Reading an Interface One Substitution at a Time: A Nanobody Against an Aspergillus Apple Domain

The target is an Apple domain-containing protein from Aspergillus, and the sequence shown may be one domain of it.

Target sequence: MLFTTSLLHLAAIFCSLTLATASADCLSELTYNEFASFNGAPITFKYGLLNATACGQYCERVKGCQAWSYVEGGGECDLYSSPALSTTVIHQFAHGRCSDSPVEQN

The binder is a nanobody of 115 residues, a single antibody domain that reaches its target mainly through three loops, CDR1, CDR2 and CDR3.

Starting nanobody: QVQLQESGGGLVQAGGSLRLSCAASGSIDSLAQVTWYRQAPGKQREWVATMYFGRIIVYASSVEGRFTLSRDNAKNTVYLQMNSLKPEDTAVYYCNLRQGGEEYWGQGTQVTVSS

In silico complex, binder last:
């Protein structure tokens, strides 16, 4: 009965991580030093993310996320269900969008 | 816990002005994020303007140059000055506040712009 519970916990954690993995890539268009405007409120948000990459990864795990915005300071990550309308240069911001996977659209 | 109350909405003719107020029941952090949204009947909620960190203000392109977002820290109140109003600005306007990891919404104030 040695580390069987540890293996089950690792498998459960691994399964959770694999289930959270979206088929979309939300990091390929990461852009720093740009504010991206979106129509409507975010579908969800989170504070305390270490960097913009973490925000894009969060978007990959959230169903319906197609784009995201990251703000330095509080580590704010805002997720959106539609692409940005426009962008402008502002140092504290980063953003990206997801490339949709053909698998999810079929 | 913070409660938000919008006021200043009403009926106005096109080309007119209104100032919306969003009064908080408690202190608004100096770095709080303040957003105005609006929603017309049968439409999705539309972003209007956001103030980040009490100082960086961004506007939707449809309102830029006509609307001004500001705050009065002493009064725990946020304002949206709306000038050169158009019938397309007709909507319920909602104040949103994010601070301390929490999000607060007002109940909205109706703005109606007649031709």
């Amino acid at each position: 009965m040695l580390f069987t519970t540890s293996l089950l916990h690792l498998a459960a954690i691994f399964c959770s991580l694999t289930l959270a993995t979206a088929s979309a890539d939300c990091l390929s268009e990461l852009t720093y030093n740009e504010f991206a405007s979106f129509n409507g409120a975010p579908i969800t948000f989170k504070y305390g993310l270490l960097n913009a990459t973490a925000c894009g990864q969060y978007c990959e795990r959230v169903k319906g996320c197609q784009a995201w915005s990251y703000v330095e300071g509080g580590g704010e990550c805002d997720l959106y269900s539609s692409p940005a309308l426009s962008t402008t240069v502002i140092h504290q911001f980063a953003h990206g969008r997801c490339s949709d996977s053909p698998v999810e659209q079929n | 816990q913070v409660q938000l109350q919008e006021s200043g909405g009403g009926l106005v003719q096109a080309g007119g002005s209104l100032r919306l107020s969003c009064a908080a029941s408690g202190s608004i952090d100096s770095l709080a994020q303040v957003t105005w949204y609006r929603q017309a009947p049968g439409k999705q909620r539309e972003w209007v303007a956001t103030m980040y960190f009490g100082r960086i203000i961004v506007y939707a392109s449809s309102v830029e140059g006509r609307f001004t977002l500001s705050r009065d820290n002493a009064k725990n109140t946020v304002y949206l000055q709306m000038n050169s109003l158009k019938p397309e600005d007709t909507a319920v306007y909602y104040c949103n506040l994010r601070q301390g990891g929490e999000e607060y919404w007002g109940q909205g104030t109706q703005v109606t712009v007649s031709s």

Residues are numbered sequentially along each chain, so the nanobody positions do not follow an antibody numbering scheme. Every structure and every binding outcome described here is computed, not measured.

The site combines a greasy surface with an acidic one. Target residues Phe35, Phe45, Val71 and Phe93 lie in strands and offer apolar and aromatic surface. Glu76 and Asp78, also in strands, bring negative charge, while Gly40 and Ala41 sit in a loop. In the starting nanobody, CDR2 covers much of the greasy part: Tyr52 packs against Phe35, Val71 and Phe93, Phe53 against Val71, and Val58 against Phe35. In CDR3, Arg98 forms salt bridges with Glu76 and Asp78 and lies against Phe45, which Glu103 also touches. Gln33 in CDR1 hydrogen-bonds to Glu76. Framework residues Tyr37 and Trp47 complete the contact, the first on Gly40 and Ala41, the second on Phe35 and Ser37.

Each design below is compared with the template, meaning the best design up to that point. The starting nanobody is the first template.

1. The first design carries p.Gly100Lys in CDR3, and the substitution is predicted to be strongly deleterious. Gly100 has no steady contact with the target, and neither does the lysine that replaces it. The visible change is elsewhere: binder Gln33 loses its hydrogen bond to target Glu76. That loss may contribute, but the contacts do not show how a lysine at position 100 would cause it. The template remains the starting nanobody.

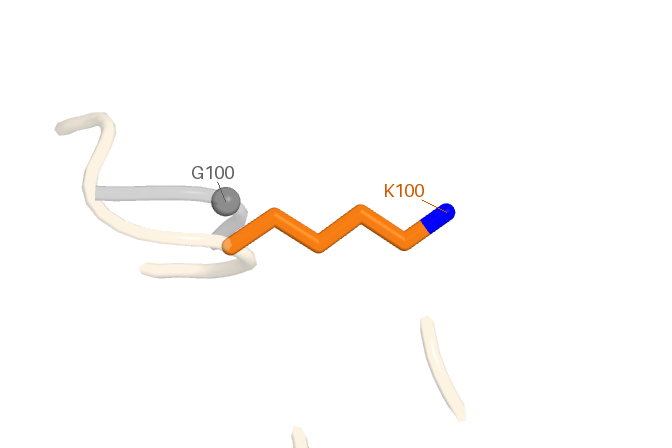
Close-up of p.Gly100Lys, with the old side chain in gray and the new one in orange; no target residue, which would be blue, is close enough to be drawn. Each close-up shows one of several predicted models, with close polar atoms joined by dashes; the text follows the consensus of the predictions, so the two can differ.

2. The next design tests p.Val58Tyr, at the end of CDR2. Predicted binding is much weaker. In the template, Val58 is a small apolar side chain resting on target Phe35. With tyrosine there, the model no longer settles on a trustworthy placement of the nanobody, so no new contacts can be read. A likely reason is size, since tyrosine is far bulkier than valine. The substitution is not kept.

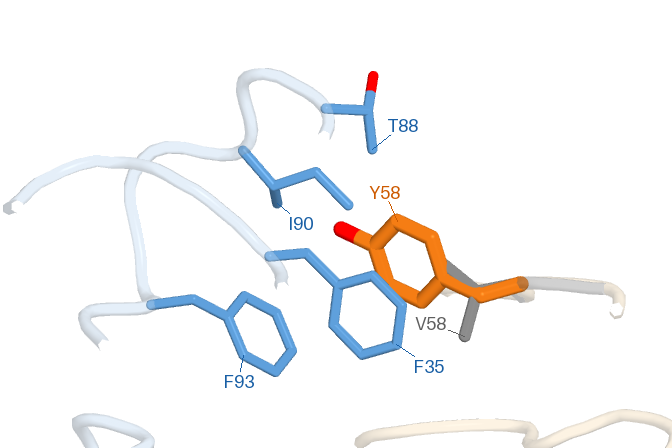
Close-up of p.Val58Tyr, laid onto the template's pose, near target residues Phe35, Thr88, Ile90 and Phe93.

3. In CDR1, p.Gln33Ile replaces a polar side chain with an apolar one, and the predicted effect is positive. Gln33 hydrogen-bonds to target Glu76; Ile33 gives up that bond and packs against the same residue instead. Nearby contacts grow too, with binder Leu31 now on Tyr47 and Phe53 reaching Gly73 and Gly74. The apolar side chain may pay off because it has no polar group to strip of water on binding. This design becomes the template, carrying Ile33.

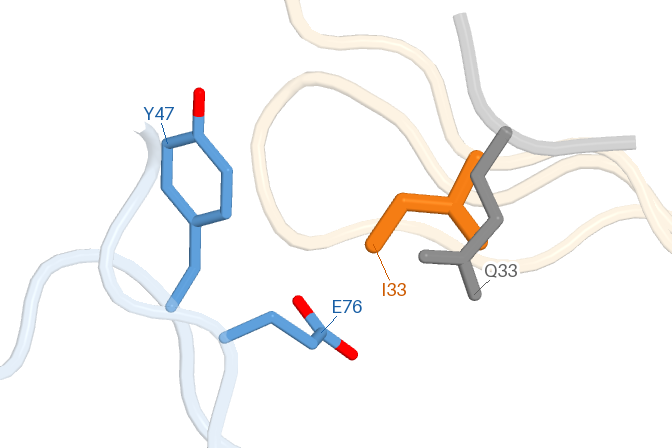
Close-up of p.Gln33Ile beside target residues Tyr47 and Glu76.

4. With Ile33 in place, p.Gly100Lys is tried again, and this time it is predicted to be beneficial. Lys100 makes only slight contact with target Tyr47. Around it, Phe53 gains a contact with Glu72, while Leu31 lets go of Tyr47. These small exchanges do not explain the gain, nor why the same lysine has the opposite predicted effect here and beside Gln33. What can be said is that its value depends on the residue at position 33. The new template carries Ile33 and Lys100.

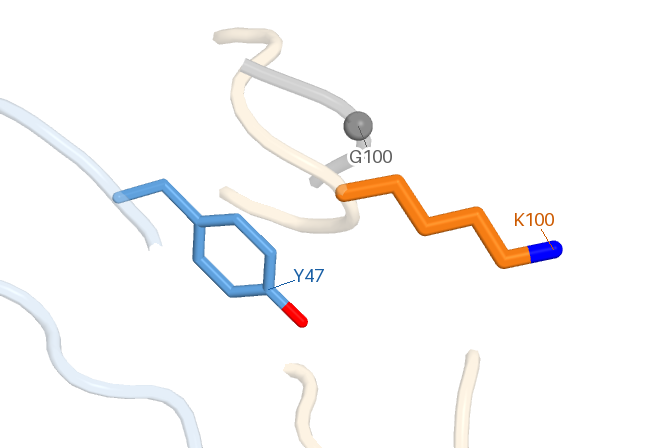
Close-up of p.Gly100Lys in the Ile33 background, with target residue Tyr47.

5. The substitution p.Tyr52Val, in CDR2, is predicted to be strongly deleterious. Tyr52 lies against target Phe35, Val71 and Phe93, a cluster made entirely of apolar side chains. Valine is apolar as well, but it is much smaller and has no aromatic ring, and the model finds no reliable way to place this variant. The lost aromatic surface probably matters here. The template keeps Tyr52.

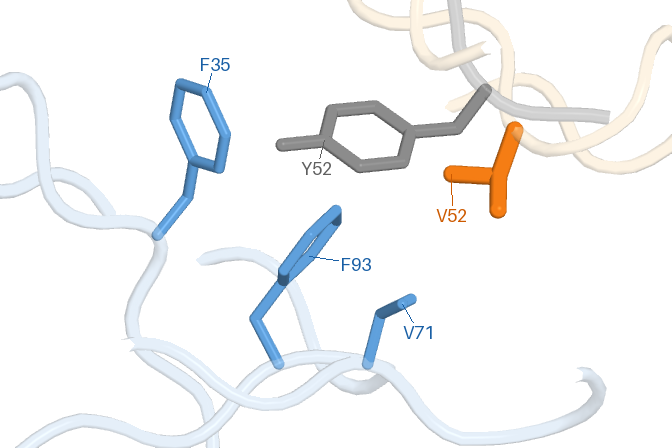
Close-up of p.Tyr52Val among target residues Phe35, Val71 and Phe93.

6. Attention moves to CDR3 with p.Arg98Ile, for which predicted binding is much weaker. In the template, Arg98 does two jobs: it packs on target Pro42 and Phe45, and its positive charge forms salt bridges with Glu76 and Asp78. Isoleucine could in principle still offer apolar contact, but it carries no charge to answer the two acids. The complex is no longer modelled with confidence, so the replacement's own contacts remain unknown. Arg98 stays.

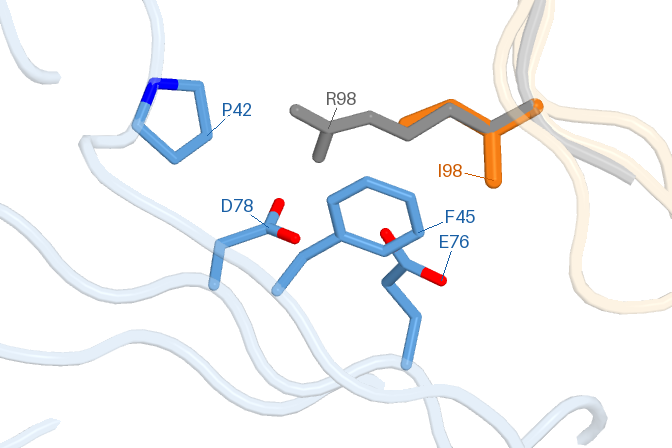
Close-up of p.Arg98Ile, laid onto the template's pose, near target residues Pro42, Phe45, Glu76 and Asp78.

7. The design with p.Ile56Trp, in CDR2, also has a strongly negative predicted effect. Ile56 rests on target Ile90, Gln92 and Phe93. Trp56 keeps Gln92 and picks up Val71, but loses Ile90 and Phe93, and neighboring Phe53 gives up its contact with Glu72. The large indole ring may simply be too big for a spot that isoleucine fills, shifting contacts rather than adding to them. The template is unchanged.

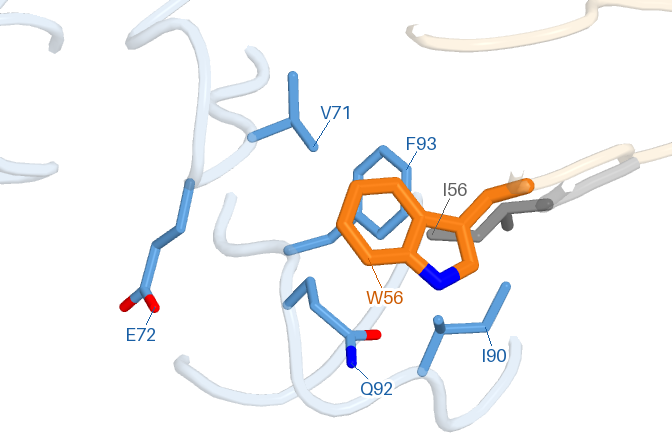
Close-up of p.Ile56Trp with target residues Val71, Glu72, Ile90, Gln92 and Phe93.

8. A second replacement of the CDR3 arginine, p.Arg98Leu, is predicted to be strongly deleterious. The contacts at stake are those of Arg98 with target Pro42 and Phe45, plus its salt bridges to Glu76 and Asp78. Leucine, like isoleucine, is apolar and uncharged, and again the model gives no dependable pose. Losing the positive charge opposite two acids is the simplest explanation. Arg98 is retained.

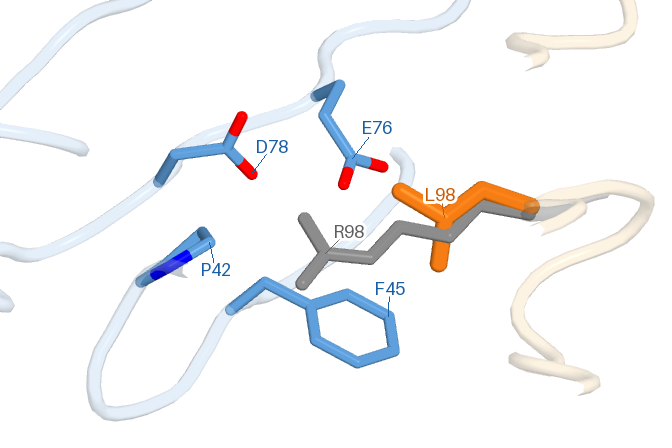
Close-up of p.Arg98Leu, laid onto the template's pose, near target residues Pro42, Phe45, Glu76 and Asp78.

9. With p.Tyr52Gly, the CDR2 tyrosine is cut back to no side chain at all, and predicted binding is much weaker. Nothing is left to cover target Phe35, Val71 and Phe93, and the placement of the nanobody becomes uncertain. Taken with the valine variant, this suggests that the position needs substantial side-chain surface. The template still carries Tyr52.

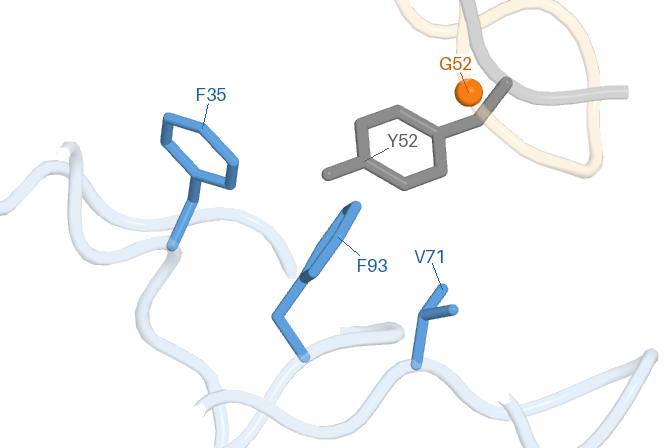
Close-up of p.Tyr52Gly, laid onto the template's pose, near target residues Phe35, Val71 and Phe93.

10. Back in CDR1, p.Ile33Val trims one carbon from the side chain, and it is predicted to be beneficial. Val33 still packs on target Glu76, as Ile33 does. The surroundings rearrange: Leu31 regains Tyr47, Phe53 trades Glu72 for Glu76, Val58 adds Phe93, and Tyr52 drops Phe35. The slightly smaller side chain may let its neighbors settle better, though the contacts alone cannot prove it. The template now carries Val33 and Lys100.

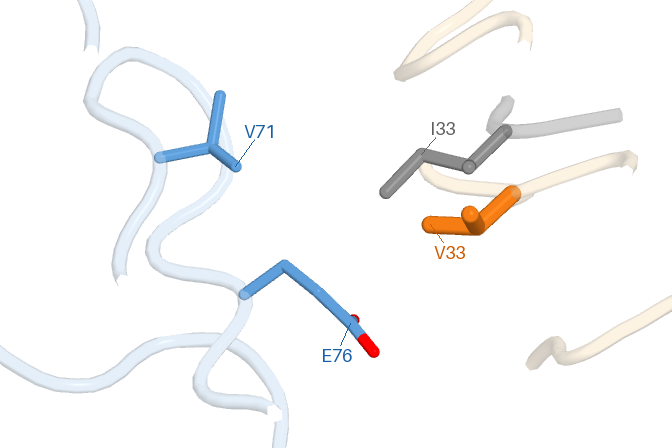
Close-up of p.Ile33Val with target residues Val71 and Glu76.

11. In CDR3, p.Gly101Asp has a negative predicted effect, though not among the largest. Gly101 only grazes target Phe45 and Tyr47. Asp101 appears to do more, packing on Tyr47 and hydrogen-bonding to its backbone, yet the prediction worsens. One plausible cost is charge, because the aspartate brings a negative group to a site that already holds Glu72, Glu76 and Asp78. An added hydrogen bond does not guarantee a better design. Gly101 stays.

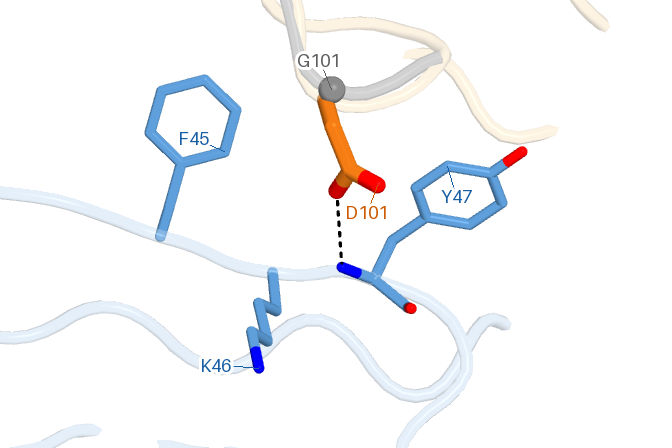
Close-up of p.Gly101Asp with target residues Phe45, Lys46 and Tyr47.

12. The substitution p.Val58Ile adds a single carbon in CDR2, and predicted binding is weaker. Val58 packs on target Phe35 and Phe93; Ile58 holds both and also touches Ile90. More contact does not mean a better prediction here. The added bulk may be poorly tolerated, which would agree with the larger loss seen with tyrosine. The template keeps Val58.

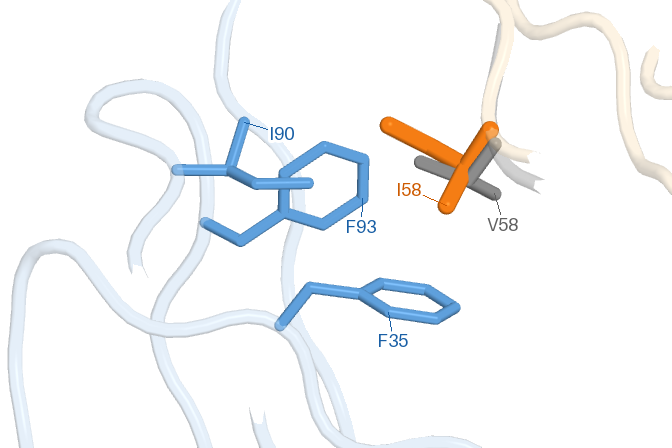
Close-up of p.Val58Ile with target residues Phe35, Ile90 and Phe93.

13. Replacing the CDR2 phenylalanine, p.Phe53Pro is predicted to be strongly deleterious. Phe53 spreads over target Val71, Gly73, Gly74 and Glu76, whereas Pro53 has no steady contact with the target. Leu31 also leaves Tyr47 and Val58 leaves Phe93, and the contact Tyr52 regains with Phe35 does not make up for this. The loss of a large aromatic side chain is a reasonable explanation. Phe53 is retained.

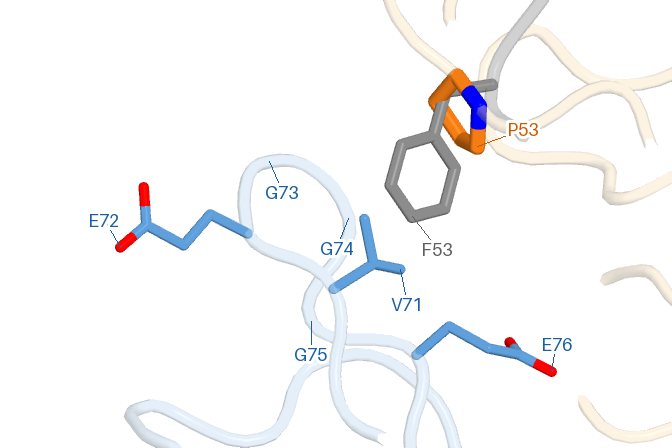
Close-up of p.Phe53Pro with target residues Val71, Glu72, Gly73, Gly74, Gly75 and Glu76.

14. A third change at position 58, p.Val58Thr, is predicted to be neutral. Thr58 packs on target Phe35 and Phe93 just as Val58 does. The two side chains are nearly the same size, and the hydroxyl group of threonine seems to bring neither a clear benefit nor a clear cost. With nothing gained, the template keeps valine.

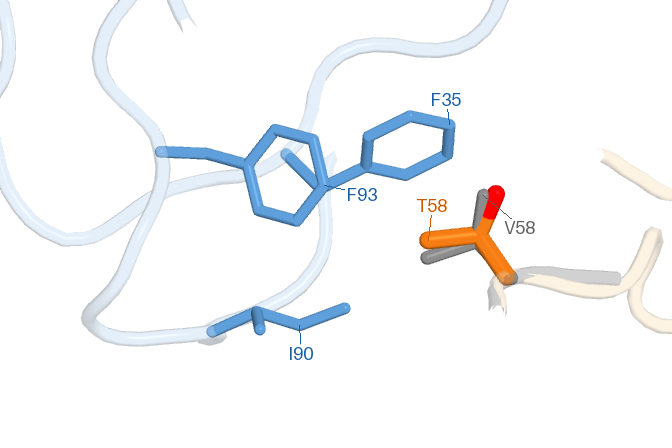
Close-up of p.Val58Thr with target residues Phe35, Ile90 and Phe93.

15. At the far end of CDR3, p.Glu103Gly leaves predicted binding essentially unchanged. Glu103 packs on target Phe45, and Gly103 has only a trace of that contact. The glutamate therefore seems to contribute little, perhaps because a charged side chain gains little from lying against an aromatic ring. The template still carries Glu103.

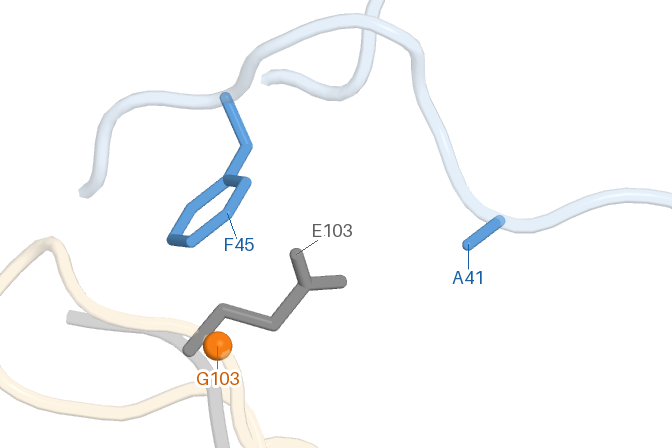
Close-up of p.Glu103Gly with target residues Ala41 and Phe45.

16. The final design puts a large aromatic in place of the CDR3 arginine, p.Arg98Trp, and the predicted effect is strongly negative. Arg98 packs on target Pro42 and Phe45 and pairs with Glu76 and Asp78. Tryptophan offers ample surface but no positive charge, and the model cannot place the complex with confidence. Size alone does not appear to replace the arginine. The template is not changed.

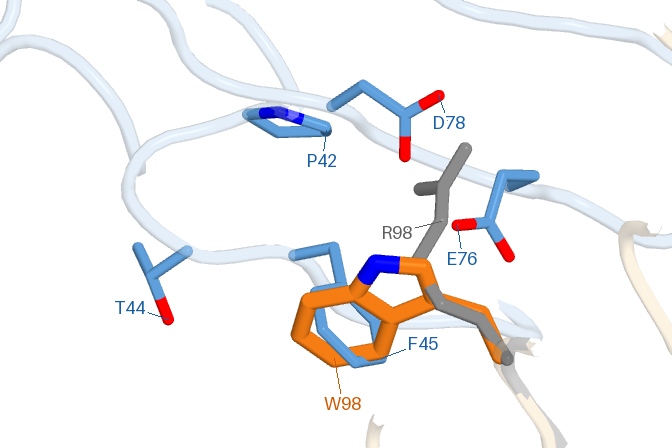
Close-up of p.Arg98Trp, laid onto the template's pose, near target residues Pro42, Thr44, Phe45, Glu76 and Asp78.

The best design overall is therefore the template set in the tenth comparison. It differs from the starting nanobody by p.Gln33Val + p.Gly100Lys, and its predicted binding is much stronger than the start's.

Final nanobody: QVQLQESGGGLVQAGGSLRLSCAASGSIDSLAVVTWYRQAPGKQREWVATMYFGRIIVYASSVEGRFTLSRDNAKNTVYLQMNSLKPEDTAVYYCNLRQKGEEYWGQGTQVTVSS

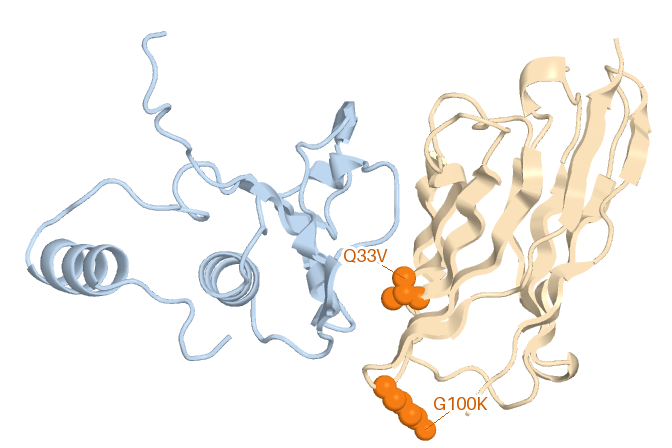
The whole final complex, with the target in pale blue, the nanobody in pale orange, and the side chains that differ from the start shown as orange spheres.

What does this target want from a binder? The predictions favor a nanobody that covers the greasy strands with CDR2 and answers the acids with CDR3. Position 52 calls for a large aromatic such as tyrosine against Val71 and Phe93, since valine and glycine both fail badly in the model. Position 53 favors phenylalanine over Val71, Gly73, Gly74 and Glu76; proline is the only alternative tried. Position 56 suits isoleucine on Gln92 and Phe93, and tryptophan looks too large.

Position 58 favors a small side chain, with valine and threonine about equal, isoleucine worse and tyrosine much worse. Position 98 needs arginine, whose charge meets Glu76 and Asp78; isoleucine, leucine and tryptophan all lose heavily, though lysine is untested. At position 33, a compact apolar residue beside Glu76 is preferred, valine over isoleucine and isoleucine over glutamine.

Lysine at position 100 is favored only once position 33 is apolar, so the two are best considered together. Position 103 tolerates glycine and seems free to vary. The predictions advise against extra bulk at positions 56 and 58, against losing the positive charge at 98, and, more tentatively, against adding negative charge near position 101. They also caution against judging a substitution by its contacts alone, because some variants that gain contacts are still predicted to bind less well.